Q: The target is a SnoaL-like domain-containing protein from Actinomycetes: MTGVATDRAAMTGLWDAWTEMWNGATGLAGKIVTEDFRIAFGTRIPAADAIRGPRDLAAFVDGFRAGYEALVYRTDIGPAVDGGLVACRWVADFTKAGVERRTGGIDMLRVEDGAGGPRIAEVWSLTGTRSL

The starting binder is a nanobody, numbered sequentially along its chain: QVQLVESGGGLVQAGGSLRLSCAASGFTDNNYLVWWYRQAPGKEREWVAAIFRASGRSWYADSVKGRFTISRDNAKNTVYLQMNSLKPEDTAVYYCNVNEFIDLLITRDYWGQGTQVTVSA

Backbone model:
């Protein structure tokens, strides 16, 4: 190793930065996703389906977050790491119309190696319908 | 009751302009994403532009970038699609669609009736 973290440490670091990005640090998108990055949700959202790369992702996340108060994502279980695949159960606390809510989901990240280090190339993100 | 009402369609010559309106009522908050879709005869429905109602952030399909502008007037609960430099291939029924965010990325979906845009050569 030339001083780069192990595969598991690097993947966990990407998961943590992914979480921080969804928590509002959207400038991280340019550091953690590929230029052809794509994401799909469990519900069809064409603006999300049209995301290519970090600038589209950051703009989508900023726009989405503007509709919520006190939105915080955190890791619940994981991440589970297998090669370039990272899967993690997350929980979000948020306020909508003055009512505190909690929902969970699972993200699966496909990571690619690149010249600047590993980056997230594709995400499948499922938000559950079960109130927690 | 949620309602979406499109207006502003019509017949226009190539190179001309139209402004479509989507008046939205019955929503309990501003947490929704507004889309313009279009469907030409014999083709699948396709999105052309979208805007977050709350933030005003917007996206465009490649085929309309630089020609179409989506915007909002929150006081009137209305979203606009300004269509400039129209081409015959823009001929379609244009639909307003809303994704209302219920919990995070779980959405409820609403459609308007559509408004016809016809661009003559």
């Amino acid at each position: 190793m030339t001083g780069v973290a192990t595969d598991r440490a690097a993947m966990t670091g990407l998961w943590d930065a992914w979480t921080e990005m969804w928590n509002g640090a959207t400038g991280l998108a340019g550091k953690i996703v590929t230029e052809d990055f794509r994401i799909a949700f469990g519900t069809r959202i064409p603006a999300a389906d049209a995301i290519r790369g970090p600038r589209d992702l950051a703009a989508f996340v900023d726009g989405f977050r503007a509709g919520y108060e006190a939105l915080v994502y955190r890791t619940d279980i994981g991440p589970a790491v297998d090669g370039g695949l990272v899967a993690c159960r997350w929980v979000a606390d948020f306020t909508k119309a003055g009512v505190e809510r909690r929902t969970g989901g699972i993200d699966m990240l496909r990571v690619e190696d690149g010249a600047g280090g590993p980056r997230i190339a594709e995400v499948w993100s499922l938000t559950g319908t079960r109130s927690l | 009751q949620v309602q979406l009402v499109e207006s502003g369609g019509g017949l226009v010559q190539a190179g001309g302009s139209l402004r479509l309106s989507c008046a939205a009522s019955g929503f309990t908050d501003n947490n929704y994403l507004v889309w313009w879709y279009r469907q030409a005869p014999g083709k699948e429905r396709e999105w052309v532009a979208a805007i977050f109602r709350a933030s005003g952030r917007s996206w465009y399909a490649d085929s309309v970038k630089g020609r179409f502008t989506i915007s909002r007037d929150n006081a009137k609960n209305t979203v606009y699609l300004q269509m400039n430099s129209l081409k015959p291939e823009d001929t379609a029924v244009y639909y307003c669609n809303v994704n209302e965010f219920i919990d995070l990325l779980i959405t409820r979906d609403y459609w308007g009736q559509g408004t016809q845009v016809t661009v003559s050569a």

A: All the structures and binding outcomes here are computed predictions, not measurements.

Q: The first candidate changes the binder's R to L at position 57, W to I at 59 and L to Y at 104. In CDR2, R57 forms a salt bridge with target D62, and W59 rests on target A47, A59 and F60. In CDR3, L104 sits among target F64, Y68, W90 and F94. Would I regret ordering it?

A: Probably; predicted binding gets far worse. The salt bridge goes and I59 makes no lasting contact, although Y104 adds a hydrogen bond to target Y73. The CDR2 losses may outweigh that gain, but no single change can be blamed.

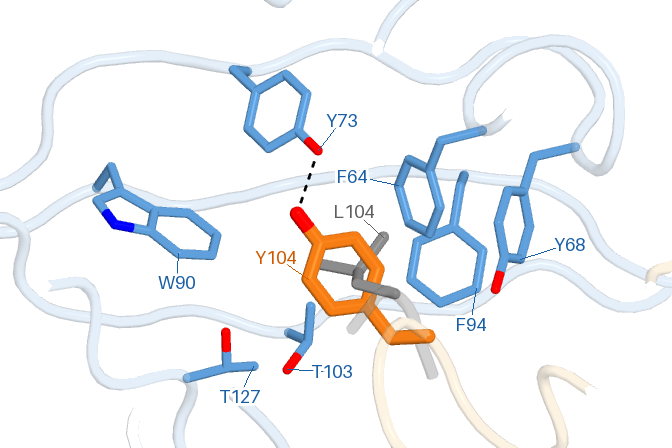
L to Y at position 104 near target F64, Y73 and W90, with the old side chain gray, the new one orange and target residues blue. Dashes in these pictures mark polar contacts in a single prediction; a bond that most other predictions lack is treated as absent in the text.

Q: Binder F52 touches target F60, G63 and F64; F101 touches target F64; and L105 meets target F41, I45, F60 and F64. What would you expect from F to E at position 52, F to L at 101 and L to I at 105?

A: Expect much weaker binding, with no reliable placement on the target. Burying a charge against phenylalanines is a plausible cause, though the other changes may contribute.

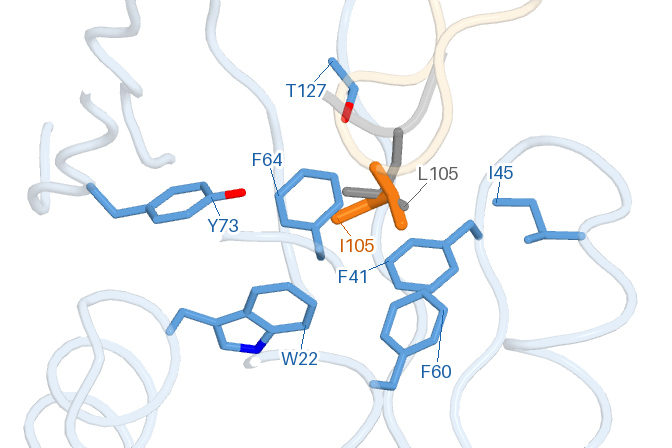
L to I at position 105, with target F41, I45, F60 and F64.

Q: Besides touching target F64, binder F101 hydrogen-bonds through its backbone to target K96. With only F to Q at position 101, would the binder hold on more firmly?

A: No, far less firmly, by prediction, and its position becomes uncertain. Glutamine could offer the same backbone bond, so the missing hydrophobic ring is probably what matters.

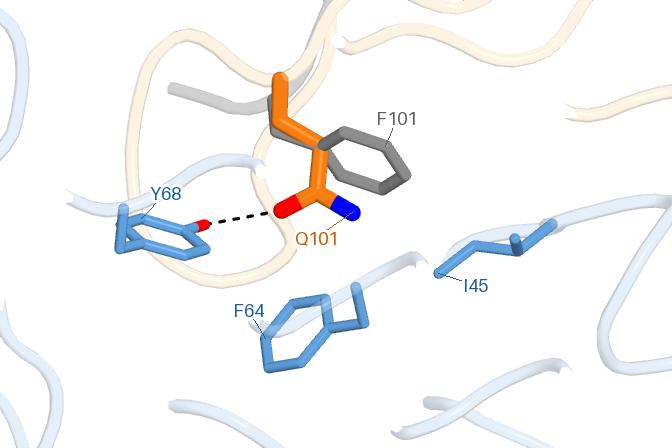
F to Q at position 101, with target I45, F64 and Y68.

Q: Binder D103 lies against target F94 and forms a salt bridge with target R101. Would D to K at position 103 make a stronger or a weaker candidate?

A: Much weaker, the prediction suggests, with no convincing bound arrangement. Lysine likely turns attraction to the target's arginine into repulsion.

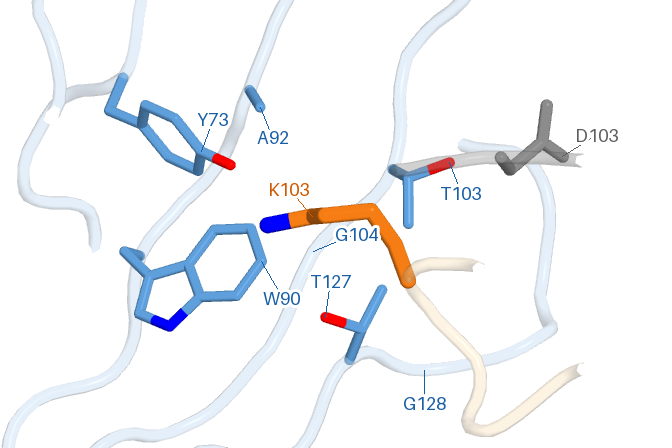
D to K at position 103, laid onto the earlier design's pose, with target Y73, W90 and T103.

Q: Binder I102 makes a backbone hydrogen bond to target K96. Is V in place of I at position 102 something I'd regret ordering?

A: Probably; modelled binding gets worse. Valine only grazes target K96. The loop may shift, but the contacts don't really explain why so small a trim hurts.

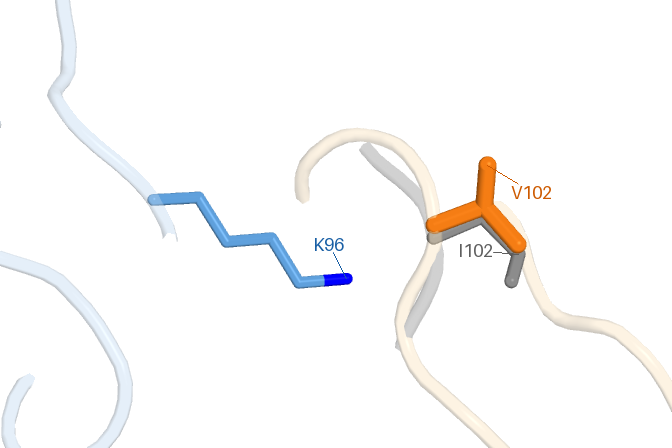
I to V at position 102, with target K96.

Q: Binder L104 sits in the target's aromatic pocket, its backbone bonded to target Y68. What would you expect from L to P at position 104?

A: Expect far weaker binding, without a dependable pose. Proline lacks a backbone NH, restricts the loop and has less reach than leucine, any of which could spoil the fit.

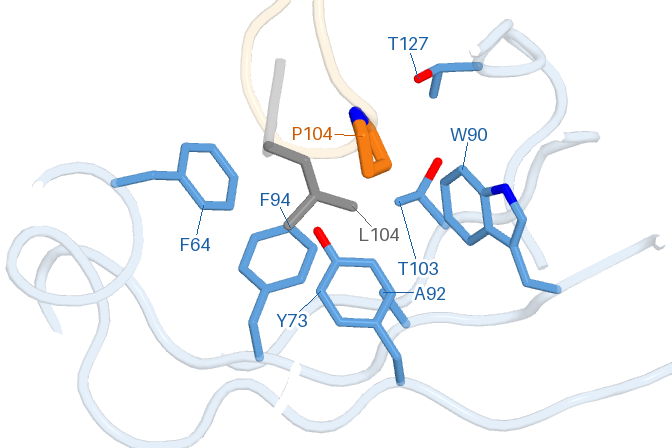
L to P at position 104, with target F64, W90 and F94.

Q: Still on the starting design, W35 in CDR1 rests on target P46 and A47. Would W to Q at position 35 give a firmer hold?

A: Yes, a firmer one is predicted, and this becomes the best design so far. Glutamine keeps both contacts and hydrogen-bonds to the backbone of target A47, as binder W59 now does too. A slimmer, polar side chain seems to suit this exposed backbone and let its neighbours settle closer.

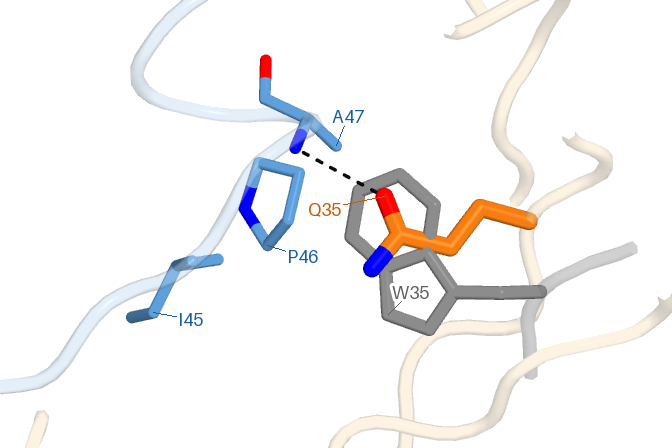
W to Q at position 35, with target I45, P46 and A47.

Q: Binder R57 lies along target A59, D62 and G63, pairing with the aspartate's charge. With Q35 carried forward, is R to Q at position 57 stronger or weaker?

A: Neither; it is predicted to be about equivalent, so arginine stays. Glutamine touches the same residues without the salt bridge, suggesting that the bridge adds little.

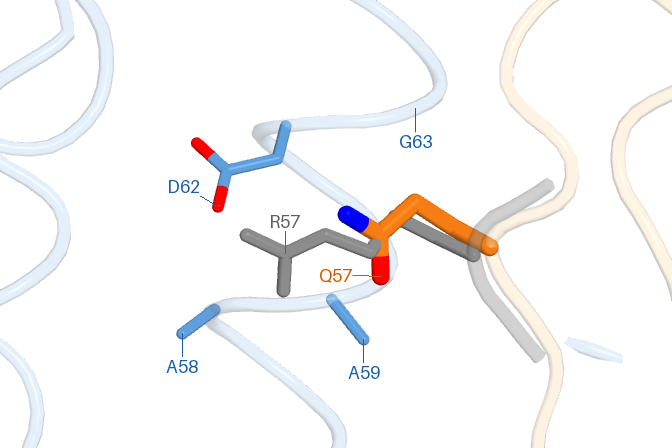
R to Q at position 57, with target A59, D62 and G63.

Q: Binder W59 spans target A47, D56, A59 and F60; I102 bonds to target K96; and L105 touches target F41, F60 and F64. Would I regret W to L at position 59, I to Y at 102 and L to W at 105?

A: Not really; predicted binding is about unchanged, and none is kept. L59 and Y102 hardly reach the target, while W105 adds target W22, I45 and T127 and a hydrogen bond to Y73. Gains and losses may cancel.

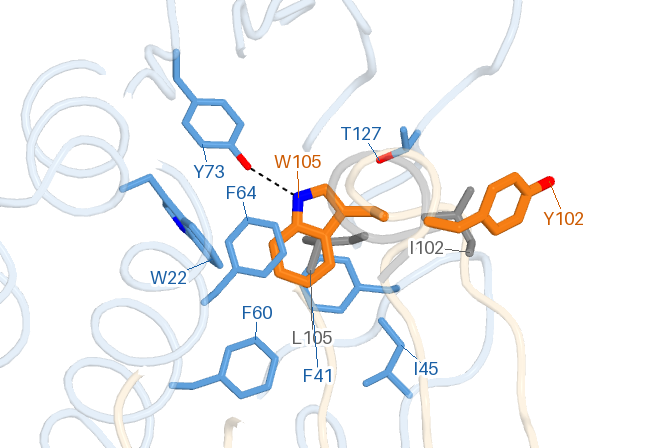
L to W at position 105 and I to Y at 102, with target W22, F41 and Y73.

Q: In CDR1, N31 touches target G67 and hydrogen-bonds to target Y68. What would you expect from N to H at position 31?

A: Expect roughly unchanged binding, so asparagine stays. Histidine lies against target F64, G67 and Y68 and bonds to the F64 backbone instead, apparently an even trade.

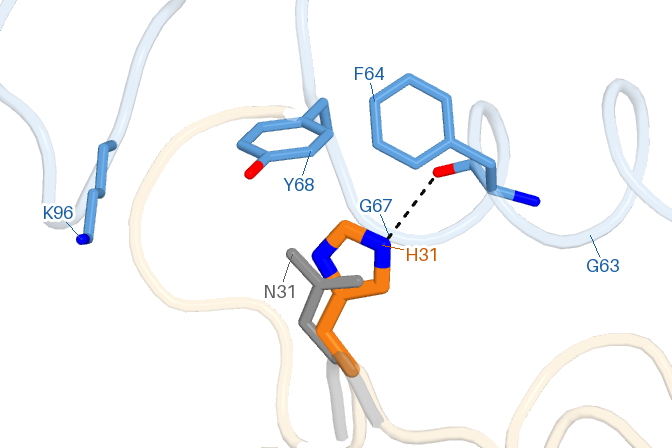
N to H at position 31, with target F64, G67 and Y68.

Q: Binder L105 faces target F41, F60 and F64. Would L to F at position 105 hold the target more firmly?

A: No, about as firmly as before in the prediction, so leucine stays. The ring also reaches target W22 and I45, and its backbone bonds to target T43. Leucine may already supply enough hydrophobic contact.

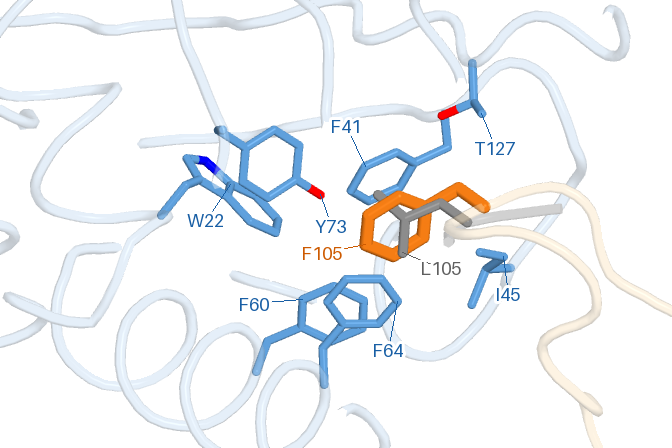
L to F at position 105, with target W22, F41, I45 and F64.

Q: Binder N31 meets target G67 and Y68, L33 touches target A47, and L105 faces those phenylalanines. Is a candidate with N to Y at position 31, L to D at 33 and L to Y at 105 stronger or weaker?

A: Weaker, as modelled. Y105 gains hydrogen bonds to target Y73 and T43, but Y31 lacks the bond to target Y68, D33 only brushes target A47, and binder Q35 loses its bond there. A charge beside that alanine may be unwelcome, though this change isn't isolated.

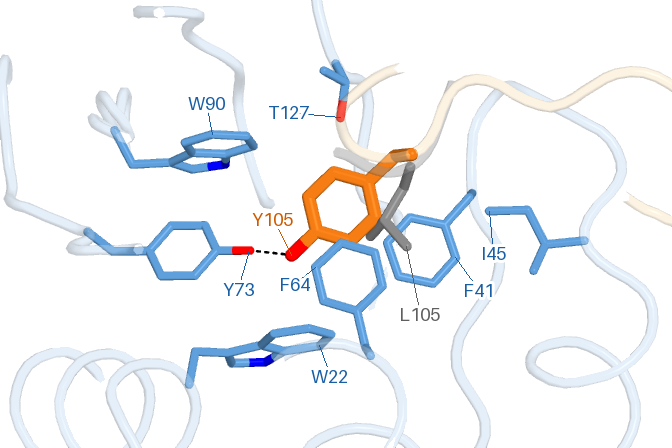
L to Y at position 105, with target W22, Y73 and W90.

Q: Binder Q35 touches target P46 and A47 and bonds to the latter's backbone. Would I regret ordering Q to L at position 35?

A: Probably; computed binding gets worse. Leucine keeps only target P46, and binder L33 and W47 also lose target A47. Being smaller than tryptophan seems insufficient without the hydrogen-bonding amide.

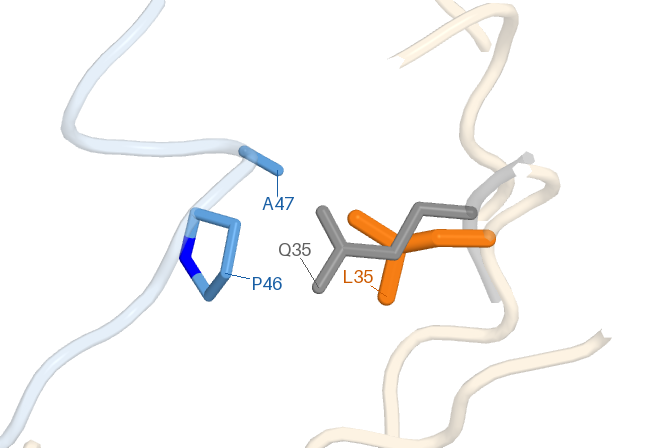
Q to L at position 35, with target P46 and A47.

Q: In CDR2, F52 lies on a target helix at F60, G63 and F64. What would you expect from F to W at position 52?

A: Expect stronger binding; W52 joins Q35 in the best design so far. Tryptophan keeps those contacts and hydrogen-bonds to the backbone of target F60. The target's glycine probably leaves room for the broad ring and its NH. Nearby contacts shift too: target K96 gains a salt bridge with binder D29 and loses its bond to binder I102.

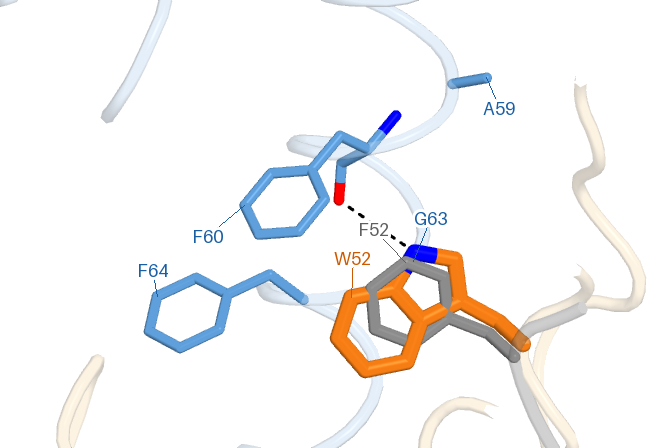
F to W at position 52, with target F60, G63 and F64.

Q: Binder Q35 still contacts target P46 and bonds to target A47. With W52 present, would Q to W at position 35 grip more firmly?

A: No, the predicted grip is far weaker. Tryptophan touches both residues, but neither it nor binder W59 bonds to the target A47 backbone. That again points to the value of polar contacts there.

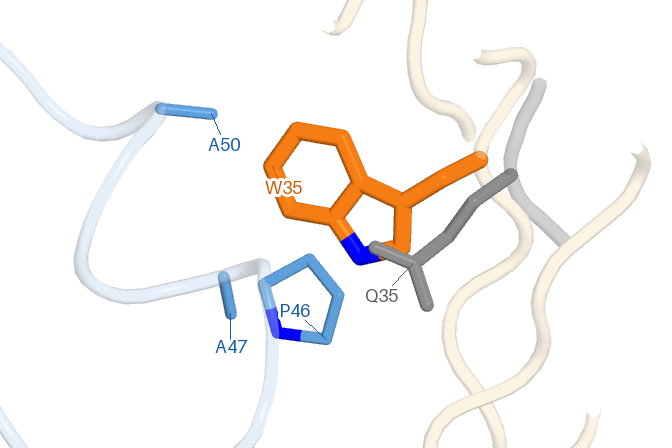
Q to W at position 35, with target P46, A47 and A50.

Q: Binder N31 now bonds to the target G63 backbone, L104 fills the aromatic pocket, and T107 touches target I45. Would N to M at position 31, L to M at 104 and T to I at 107 be stronger or weaker?

A: Neither; the prediction is about level, and none is kept. M31 rests on target F64, G67 and Y68, M104 trades target W90 and T127 for L71, Y73 and A92, and I107 has no stable contact. The pocket seems to tolerate another flexible hydrophobic side chain.

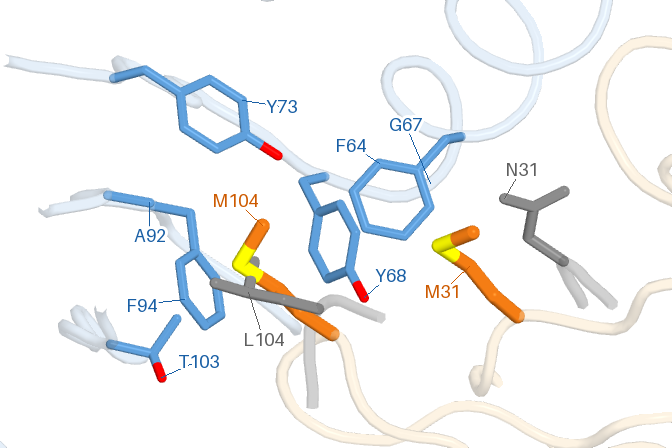
L to M at position 104 and N to M at 31, with target F64, Y68 and F94.

Q: Binder N31 meets target G63 and G67, A54 in CDR2 has no consistent partner, and L105 touches target W22, F41, I45, F60 and F64. Would I regret N to H at position 31, A to L at 54 and L to F at 105?

A: No, predicted binding improves, and all three are kept. H31 bonds to target K96 and the F64 backbone, L54 reaches target A66, and F105 adds target T127 and a backbone bond to T43. H31 and F105 were each neutral before W52 arrived, so the gain could come from L54 or from the combination.

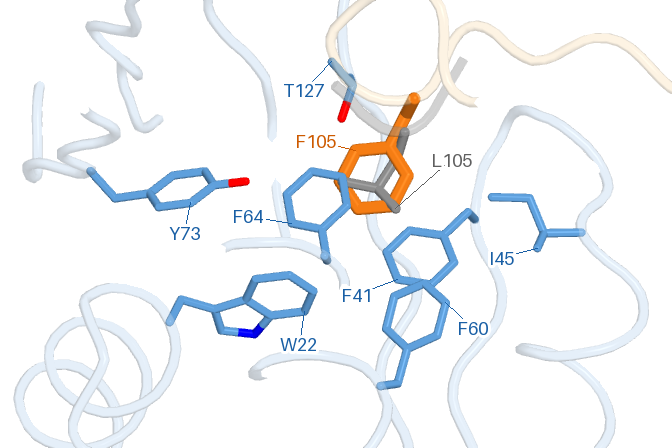
L to F at position 105, with target W22, F41, F60 and T127.

Q: Where does that leave the design?

A: That candidate is the best overall, predicted to bind far better than the start. It carries H31, Q35, W52, L54 and F105: QVQLVESGGGLVQAGGSLRLSCAASGFTDNHYLVQWYRQAPGKEREWVAAIWRLSGRSWYADSVKGRFTISRDNAKNTVYLQMNSLKPEDTAVYYCNVNEFIDLFITRDYWGQGTQVTVSA

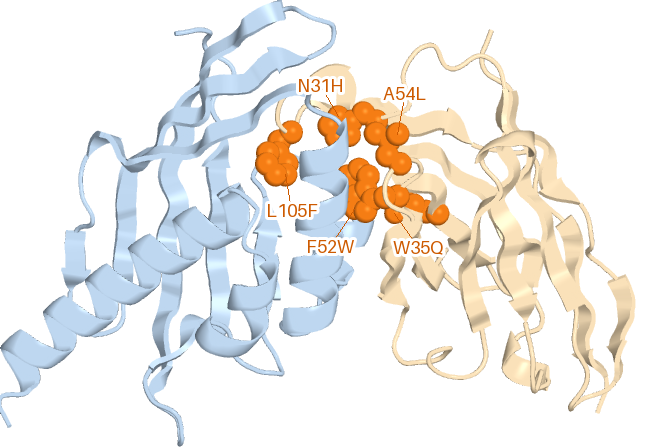
The whole final complex, with the target pale blue, the binder pale orange and side chains that differ from the start as orange spheres.

Q: What does this target want from a binder?

A: The predictions favor a hydrophobic CDR3 against the target's aromatic pocket: phenylalanine at 101, leucine or perhaps methionine at 104, and leucine or phenylalanine at 105. Beside them, aspartate at 103 pairs with target R101, and isoleucine is preferred to valine at 102.

Along the target's helices, they favor side chains that both cover the surface and hydrogen-bond to its backbone, notably the binder's tryptophans at 52 and 59. Glutamine beats tryptophan and leucine at 35, although it is not among the final design's steady contacts. Histidine at 31 and leucine at 54 belong to a favorable combination, while the charge at 57 appears dispensable.

They disfavor glutamine at 101, lysine at 103 and proline at 104. Acidic residues at 33 and 52 also look risky, though they appear only alongside other changes. Extra contacts alone, as with phenylalanine at 105, do not guarantee better predicted binding.